Changes at a nanobody's interface with a toprim domain-containing protein

What does the binder have to cover? On this toprim domain-containing protein from Pseudomonadota, it is a mostly greasy patch, where tryptophans and a phenylalanine on helices meet leucines and an isoleucine on neighboring strands. Arginines and a glutamate add charge along one side. The binder is a nanobody, and it reaches this patch with its second hypervariable loop, its third, and part of its framework. All structures here are models, and every gain, loss or tie is a calculation, not a laboratory result; whether any of these designs really binds is unknown.

Target sequence: MSGVTQAEPGRILIAEGFATGVSLHEWFKQPCIVAFNAGNLEPVAKRIRALYPNHELIICGDNDESGAGQKAARAAALAVGGRYLLPPIVRTDFNDTINAWHDAANTEVAV
Starting nanobody: QVQLQESGGGLVQPGGSLRLSCAASGTDYEDIDMGWYRQAPGKERELVASIILNSLPGYAESVEGRFTISRDNVKNTLYLQMNSLKPEDTAMYYCRDYYSGSWGQGTQVTVSS

This is the structural model for those sequences.
């Protein structure tokens, strides 16, 4: 629970893959729209901005080797006055990232 | 190299509150993804909360509504506000910086009547 609700705009996440969208929604408890591929990130983001002019929009891109996910997420964010976010590790998405956070709990005890 | 130091643990009665801090040093960075973990005796370490973009928090179901993660980029410090504490929250609490993979040494939280 994020605590006391204020008169803030809502927040919507936009992700490329379905599994990524589910993981983002489950962990962060935010609405998450799935674009299904990198090419749809910008059109979907524009449609969501039209419906929610004052919401914070965060484009959660995939970090692929080609950089296509980053470029698509950045372009979508710029087009709608939102922000974009990438996983820190190449060849991962946020489903991988959230799973890695949980898996880190099972690594060796902190040294 | 990132170094993390937790503080703020202690002994508290059920229903009490504590605020944990995790001071990061050894690098100048912003918008760092970080998390809090805990490990009770005889149990596996578990993810308690994480924060990304300095503003988007997520929580384990067992602490949702009672704990609040936040970060102060100016002080380079991660916080965990822990309210309505229960005996089940008793554990060693660790912070982690996801960029470096570094862990802190931990701070003990003991909730006992």
């Amino acid at each position: 629970m994020s605590g006391v609700t204020q008169a803030e705009p809502g927040r919507i996440l936009i992700a490329e893959g379905f599994a990524t969208g589910v993981s983002l929604h489950e962990w962060f408890k935010q609405p998450c729209i799935v674009a299904f591929n990198a090419g749809n990130l910008e059109p979907v983001a524009k449609r969501i901005r039209a419906l929610y002019p004052n919401h914070e929009l965060i484009i959660c891109g995939d970090n692929d080797e080609s950089g296509a996910g980053q470029k698509a997420a950045r372009a979508a964010a710029l087009a709608v006055g939102g922000r974009y976010l990438l996983p820190p590790i190449v060849r991962t998405d946020f489903n991988d990232t959230i799973n890695a956070w949980h898996d880190a709990a099972n690594t060796e005890v902190a040294v | 190299q990132v170094q993390l130091q937790e503080s703020g643990g202690g002994l508290v009665q059920p229903g009490g509150s504590l605020r944990l801090s995790c001071a990061a040093s050894g690098t100048d960075y912003e918008d760092i993804d970080m998390g809090w973990y805990r490990q009770a005796p005889g149990k596996e370490r578990e993810l308690v909360a994480s924060i990304i973009l300095n503003s988007l928090p997520g929580y384990a179901e067992s602490v949702e509504g009672r704990f609040t993660i936040s970060r102060d980029n100016v002080k380079n410090t991660l916080y965990l506000q822990m309210n309505s504490l229960k005996p089940e929250d008793t554990a060693m609490y660790y912070c982690r910086d996801y960029y470096s993979g570094s862990w802190g040494q931990g701070t003990q939280v003991t909730v006992s009547s």

Residues are numbered sequentially along each chain. In the starting model, the binder's Ser50, in the second loop, hydrogen-bonds to the target's Trp27 and lies against Trp27 and Trp101. Ile52, Leu53 and Leu56 continue along the apolar strip. Tyr98, in the third loop, rests on Trp101. From the framework, Tyr37 and Arg45 hydrogen-bond to the backbone of the target's Trp101 and Glu108, while Leu47 sits against Trp27, Trp101 and His102.

1. Problem: The first variant pairs Ser50 to Asp with Gly58 to Ile, both in the second loop. Ser50 holds the hydrogen bond to the target's Trp27, and Gly58 makes only slight contact with Trp27 and Phe28. Can this corner accept a charge and a bulky side chain together? Solution: The pair is predicted to be strongly deleterious, so the starting design remains the best design so far. The model finds no placement it can trust, which leaves no new contacts to read. A likely reason is that a negative charge suits a surface of tryptophans poorly, though Ile58 may share the blame.

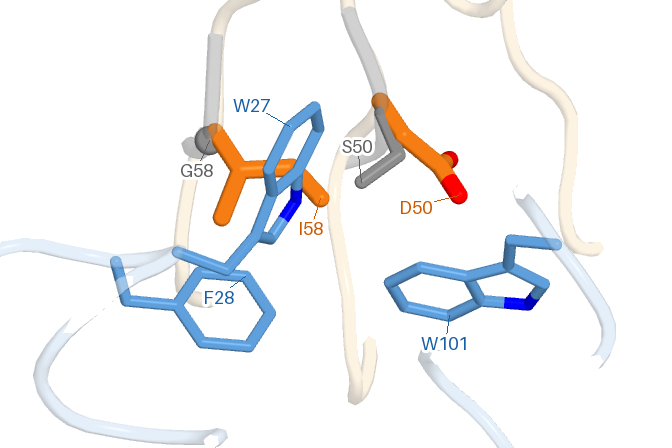
Ser50 to Asp and Gly58 to Ile, laid onto the earlier design's pose, with the old side chains gray, the new ones orange and the target's Trp27, Phe28 and Trp101 blue. Only one of the repeated predictions is pictured each time, with dashes for its possible hydrogen bonds; the description keeps to bonds found in a majority of the models.

2. Problem: Now take Ser55 to Lys with Gly58 to Ser. Ser55 lightly meets the target's Arg11 and Arg83, and Gly58 again grazes Trp27 and Phe28. What happens when a positive charge arrives beside two arginines, and a small hydroxyl replaces a bare glycine? Solution: The modelled interface deteriorates badly, and the change is not kept. No reliable pose emerges. Repulsion between like charges may contribute, but Glu56 of the target is also near, so charge alone is an uncertain explanation, and Ser58 could matter as much.

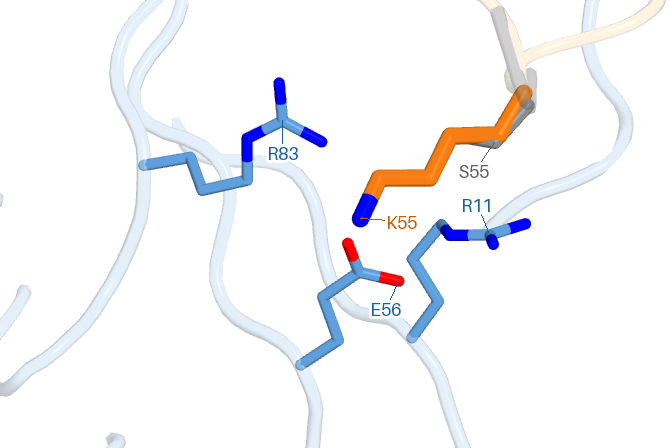
Ser55 to Lys, laid onto the earlier design's pose, near the target's Arg11, Glu56 and Arg83.

3. Problem: This variant makes two quiet changes, Ile52 to Leu and Tyr98 to Phe. Ile52 lies against the target's Phe28, Leu85 and Trp101, and Tyr98 against Trp101. Does moving a methyl group, or removing a hydroxyl, make any difference here? Solution: Together they are predicted to be beneficial, and both carry forward into the new best design so far. Leu52 and Phe98 keep the same partners as the residues they replace. Perhaps a ring without its hydroxyl suits the greasy face of Trp101 better, but the unchanged contacts do not prove it, and the two changes are not separated.

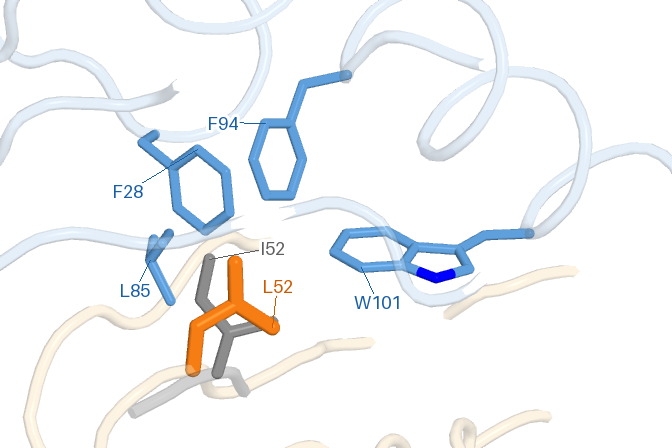
Ile52 to Leu, beside the target's Phe28, Leu85, Phe94 and Trp101.

4. Problem: With Leu52 and Phe98 in place, consider Leu53 to Arg and Leu56 to Glu. Leu53 packs against the target's Ile58, Arg83 and Leu85, and its backbone hydrogen-bonds to Arg83. Leu56 covers Arg11, Leu13 and Phe28. Could charges replace two leucines? Solution: The change is computed to be highly unfavorable, and the best design stands. The binder's position can no longer be modelled with confidence. Both leucines face apolar side chains, so burying charge there is a probable cost.

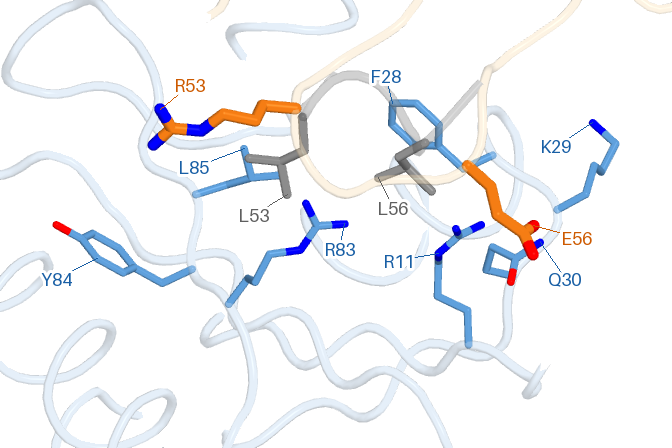
Leu53 to Arg and Leu56 to Glu, laid onto the earlier design's pose, near the target's Arg11, Phe28, Lys29, Gln30, Arg83, Tyr84 and Leu85.

5. Problem: Next come Leu53 to Ile and Ser55 to Arg. Leu53 has the contacts just described; Ser55 hydrogen-bonds to Arg83, and through its backbone to Arg11. Will a long, positive side chain help or hurt? Solution: The variant is predicted to be neutral, so it is not adopted. Arg55 forms a salt bridge with the target's Glu56 while sitting close to Arg11 and Arg83, which carry its own charge. Ile53 keeps only Leu85, and Leu56 loses its contact with Arg11. The new salt bridge may simply be offset by these losses.

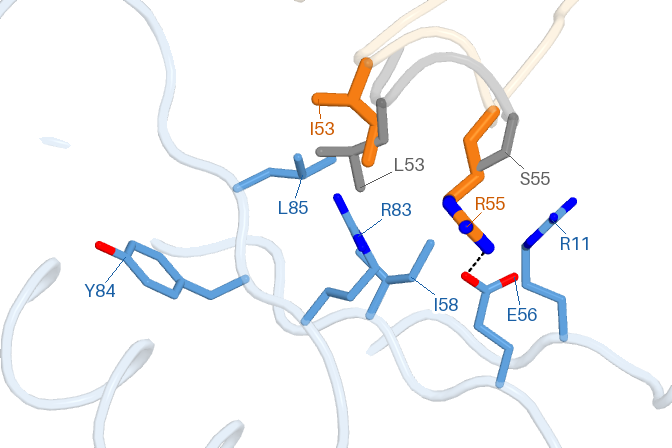
Leu53 to Ile and Ser55 to Arg, near the target's Arg11, Glu56, Ile58, Arg83, Tyr84 and Leu85.

6. Problem: What if the loop is trimmed, with Leu56 to Val and Pro57 to Gly? Leu56 spans the target's Arg11, Leu13 and Phe28, while Pro57 has only passing contact with Arg11 and Phe28. Solution: This is predicted to diminish binding, and the best design does not change. Val56 still meets Arg11 and Phe28 but no longer Leu13, and Gly57 keeps only a faint touch on Phe28. Elsewhere, Tyr37 comes away from Trp101 and Ser55 loses its backbone bond to Arg11. Valine is smaller than leucine and probably fills the greasy pocket less well.

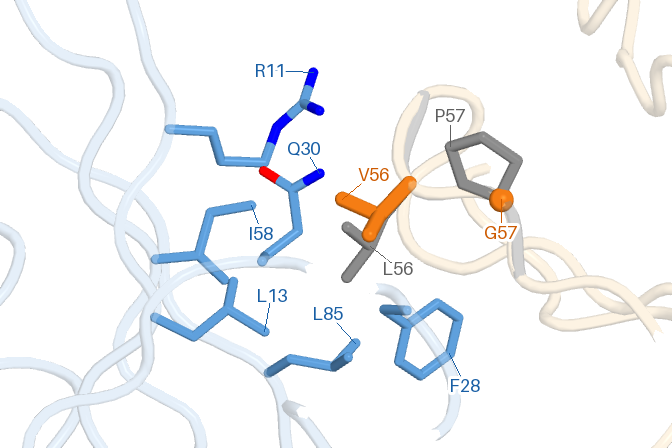
Leu56 to Val and Pro57 to Gly, near the target's Arg11, Leu13, Phe28, Gln30, Ile58 and Leu85.

7. Problem: The opposite experiment adds bulk, with Pro57 to Leu and Gly58 to Ile. Both original residues make only light contact, Pro57 with the target's Arg11 and Phe28, Gly58 with Trp27 and Phe28. Is there room for more grease? Solution: Apparently not: the pair is computed to be severely unfavorable and is dropped. No dependable pose remains to inspect. Two larger side chains may crowd a closely fitted stretch, although the model cannot say which does the harm.

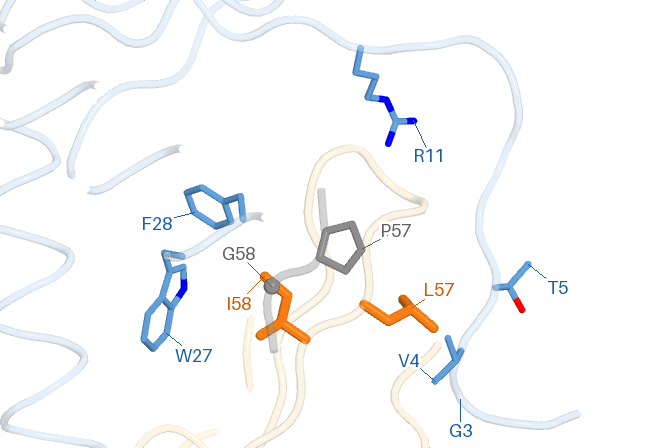
Pro57 to Leu and Gly58 to Ile, near the target's Gly3, Val4, Thr5, Arg11, Trp27 and Phe28.

8. Problem: Leu56 to Val returns, this time with Gly58 to Asp. The leucine lies on Arg11, Leu13 and Phe28 of the target, and the glycine skims Trp27 and Phe28. Does the new partner matter? Solution: The variant is predicted to be very harmful, a larger drop than valine brought alongside Gly57, and the best design holds. Its pose is too uncertain to interpret. An acidic group next to Trp27 and Phe28 is a poor match in polarity, which may explain the extra loss.

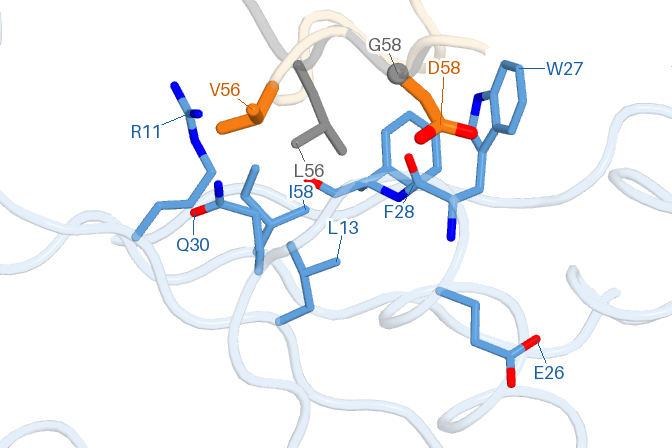
Leu56 to Val and Gly58 to Asp, laid onto the earlier design's pose, near the target's Arg11, Leu13, Glu26, Trp27, Phe28, Gln30 and Ile58.

9. Problem: Consider the two sides of Trp101 at once, with Ser50 to Arg and Phe98 to Ala. Ser50 hydrogen-bonds to the target's Trp27 and touches Trp101; Phe98 rests its ring on Trp101. What remains if one grows and the other shrinks? Solution: The modelled interface deteriorates sharply, so neither change is retained. The model offers no trustworthy arrangement. Alanine has no aromatic ring to set against the tryptophan, and arginine brings bulk and charge, so either could be at fault.

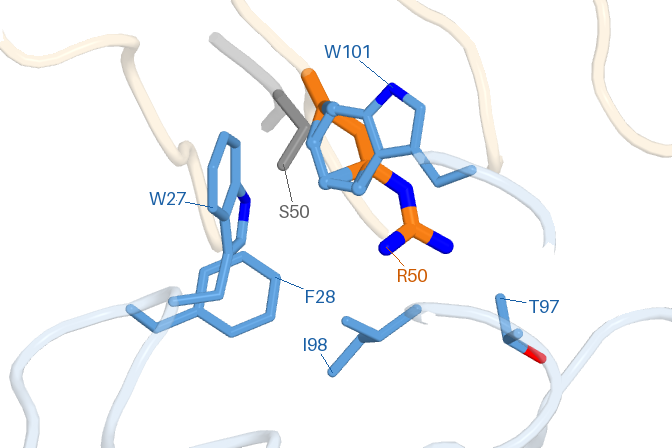
Ser50 to Arg, near the target's Trp27, Phe28, Thr97, Ile98 and Trp101.

10. Problem: Here both changes remove atoms: Ser50 to Gly and Leu53 to Val. Ser50 supplies the bond to the target's Trp27 and a contact with Trp101, and Leu53 covers Ile58, Arg83 and Leu85 while its backbone bonds to Arg83. How much can be taken away? Solution: Very little, since the pair is predicted to be markedly deleterious and the best design survives. Gly50 only brushes Trp27 and Phe28, and Val53 has no lasting partner. Asn54 gains Leu85, but Tyr37, Arg45 and Ser55 each lose a contact. Glycine has no hydroxyl to bond with Trp27, a plausible part of the cost.

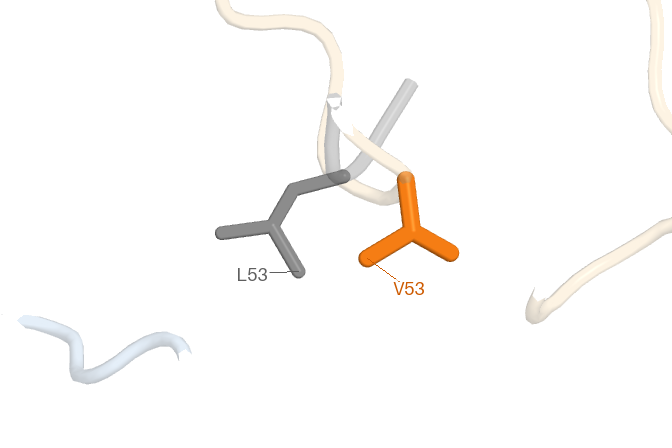
Leu53 to Val, with the old binder laid onto the new pose and no target residue close enough to be drawn.

11. Problem: Try Leu56 to Asn with Tyr59 to Phe. Leu56 still lies on the target's Arg11, Leu13 and Phe28, and Tyr59 has a marginal contact with Trp27. Can a polar amide serve where leucine sits? Solution: The variant is predicted to diminish binding greatly, and it is set aside. There is no firm pose, hence no new contact to report. Asparagine's polarity fits badly against Leu13 and Phe28, though the part played by Phe59 is unknown.

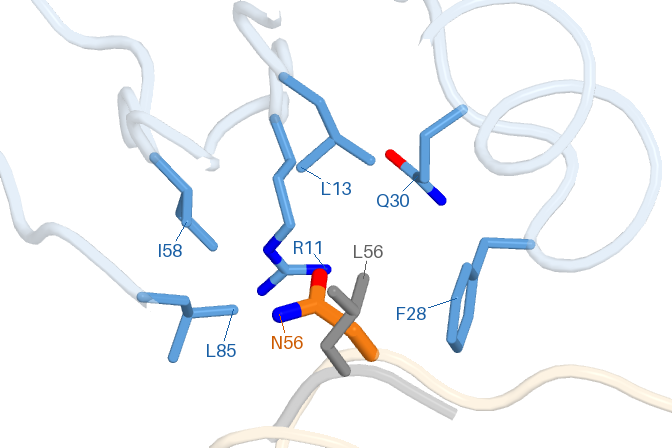
Leu56 to Asn, near the target's Arg11, Leu13, Phe28, Gln30, Ile58 and Leu85.

12. Problem: Leu56 to Val appears again, now with Tyr59 to Ala. The starting contacts are the same: Leu56 on the target's Arg11, Leu13 and Phe28, Tyr59 lightly on Trp27. Can a smaller neighbor make valine acceptable? Solution: No, the change is computed to be unfavorable, and the best design is unchanged. Val56 keeps Phe28 alone. Ala59 gains a backbone-to-backbone hydrogen bond with Trp27, and Ala60 also reaches Trp27, but Tyr37 leaves Trp101 and Trp103 leaves Ala104. Valine's smaller size again seems a likely weakness.

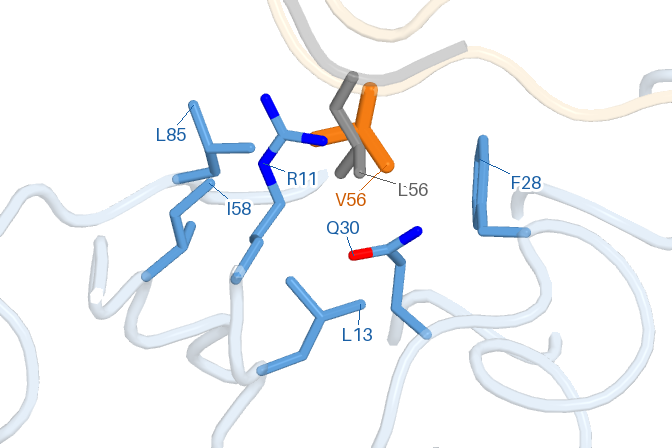
Leu56 to Val, near the target's Arg11, Leu13, Phe28, Gln30, Ile58 and Leu85.

13. Problem: What of Ser50 to Pro with Gly58 to Phe? Ser50 makes its bond to the target's Trp27 and lies by Trp101, and Gly58 barely meets Trp27 and Phe28. Might an extra aromatic ring enjoy this company? Solution: The pair is predicted to be profoundly harmful and goes no further. The complex has no pose worth reading. Proline cannot replace the serine hydroxyl, and phenylalanine is far larger than glycine; both are reasonable suspects.

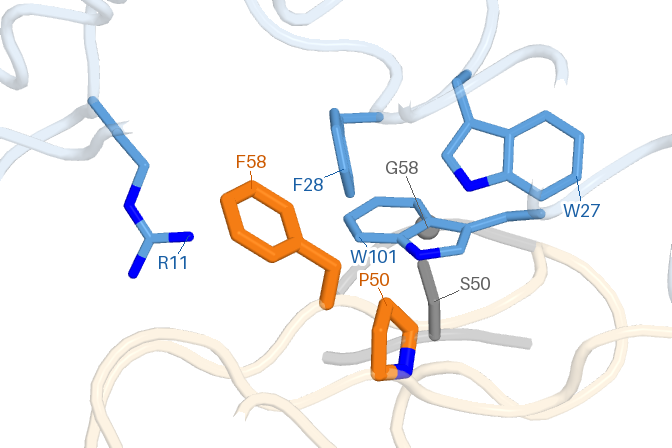
Ser50 to Pro and Gly58 to Phe, near the target's Arg11, Trp27, Phe28 and Trp101.

14. Problem: Two valines come next, Ser50 to Val and Pro57 to Val. Ser50 has its hydrogen bond to the target's Trp27 and its contact with Trp101, and Pro57 lightly meets Arg11 and Phe28. If position 50 keeps its packing, is the bond dispensable? Solution: The variant is predicted to be heavily deleterious, leaving the best design in place. Val50 does lie against both Trp27 and Trp101, but without the hydrogen bond. Val57 only grazes Phe28, and Ser55 and Leu56 each lose Arg11. The missing hydroxyl is a plausible cause, with Val57 not excluded.

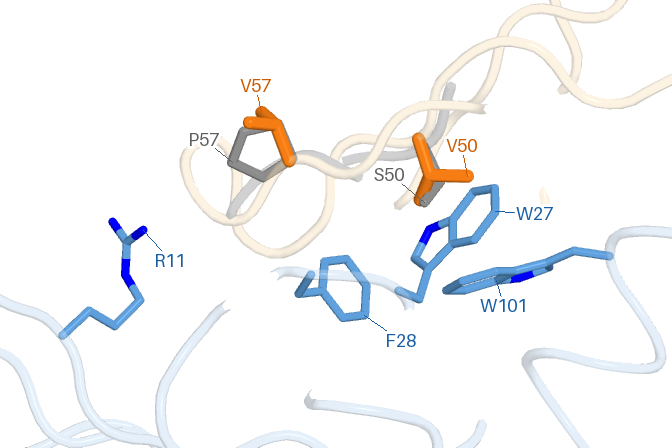
Ser50 to Val and Pro57 to Val, near the target's Arg11, Trp27, Phe28 and Trp101.

15. Problem: This variant works at the margins, with Pro57 to Thr and Tyr99 to Asp. Pro57 has its slight contacts with the target's Arg11 and Phe28, while Tyr99, in the third loop, has no lasting contact at all. Can such peripheral residues matter? Solution: The pair is predicted to boost binding, and Thr57 and Asp99 join Leu52 and Phe98 in the new best design so far. Yet Thr57 only skims Phe28, Asp99 just reaches Pro88, and Tyr37 no longer packs on Trp101. The contacts do not explain the gain, and neither change can claim it alone.

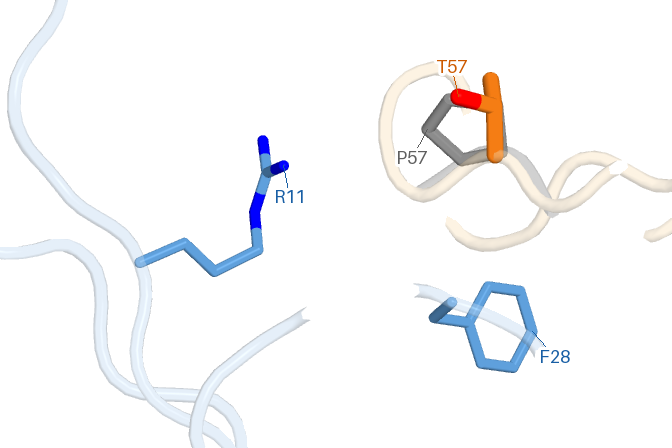
Pro57 to Thr, near the target's Arg11 and Phe28.

16. Problem: From this updated design, take Asp31 to Glu, in the first loop, and Leu52 to Phe. Asp31 forms a salt bridge with the target's Arg83, and Leu52 lies on Phe28, Leu85 and Trp101. Charge and grease are both preserved, so is the interface? Solution: The change is computed to be extremely unfavorable and is not carried forward. Glu31 keeps the salt bridge and Phe52 keeps all three partners. However, Tyr37 loses its bond to the backbone of Trp101, Leu47 loses His102 and Ser50 loses Trp101, while Glu44 and Glu46 pick up Val109 and Ala105. The larger Phe52 may disturb its surroundings, but this remains a guess.

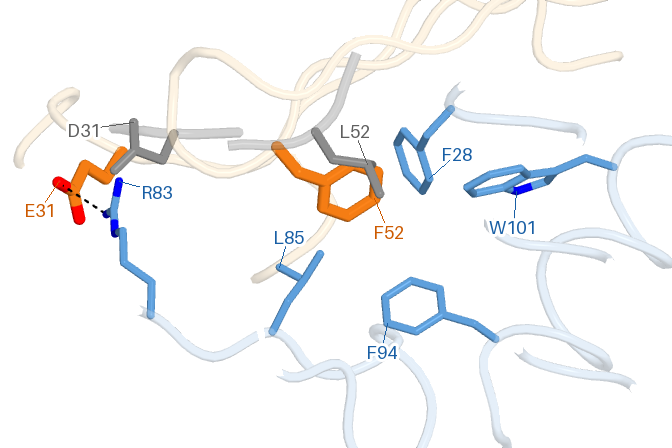
Asp31 to Glu and Leu52 to Phe, near the target's Phe28, Arg83, Leu85, Phe94 and Trp101.

17. Problem: Finally, Gly58 to Glu is joined by Phe98 to Pro. Gly58 lightly touches the target's Trp27 and Phe28, and Phe98 packs on Trp101. Can the site bear an acid in one loop and a lost ring in the other? Solution: The modelled interface deteriorates drastically, and the best design is kept. No pose can be relied on. Proline lacks the aromatic ring that meets Trp101, and glutamate sets a charge near apolar rings, so the damage may come from either or both.

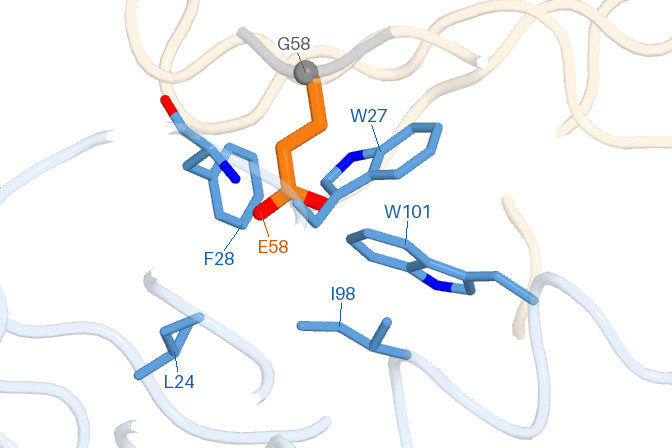
Gly58 to Glu, laid onto the earlier design's pose, near the target's Leu24, Trp27, Phe28, Ile98 and Trp101.

The best design overall is therefore the one reached in variant 15, carrying Leu52, Thr57, Phe98 and Asp99. It is predicted to bind far better than the starting nanobody.

Final nanobody: QVQLQESGGGLVQPGGSLRLSCAASGTDYEDIDMGWYRQAPGKERELVASILLNSLTGYAESVEGRFTISRDNVKNTLYLQMNSLKPEDTAMYYCRDFDSGSWGQGTQVTVSS

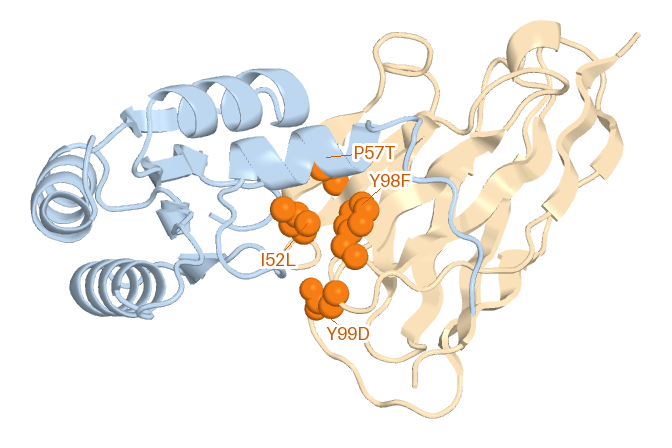
The whole final complex, with the target pale blue, the binder pale orange and the side chains that differ from the start shown as orange spheres.

What, then, does this target want from a binder? The predictions favor a small hydroxyl side chain at position 50, where Ser50 bonds to Trp27: aspartate, arginine, glycine, proline and valine all accompany large losses, though never alone. At 52, leucine fits among Phe28, Leu85 and Trp101, and phenylalanine looks risky. Leucine is also favored at 53, where isoleucine comes out neutral in company with Arg55, while arginine and valine appear in much weaker variants. At 56, leucine suits Leu13 and Phe28; valine falls short in every pairing, and the variants with glutamate or asparagine fare worse still.

Position 58 is best left as glycine. Serine, isoleucine, aspartate, phenylalanine and glutamate each coincide with a severe predicted loss, although a second change is always present. At 98, an aromatic ring should face Trp101, with phenylalanine in the best design and alanine and proline in poor ones. Asp31 pairs well with Arg83, and Tyr37 and Leu47 support the Trp101 side from the framework. Near Arg11 and Arg83, added positive charge brings no predicted gain, even when it reaches Glu56. Thr57 and Asp99 are worth keeping as a pair, but their benefit is still unexplained. In short, the predictions favor snug, apolar side chains around one well-placed hydroxyl, and advise against bulk at the glycine or charge against the greasy center.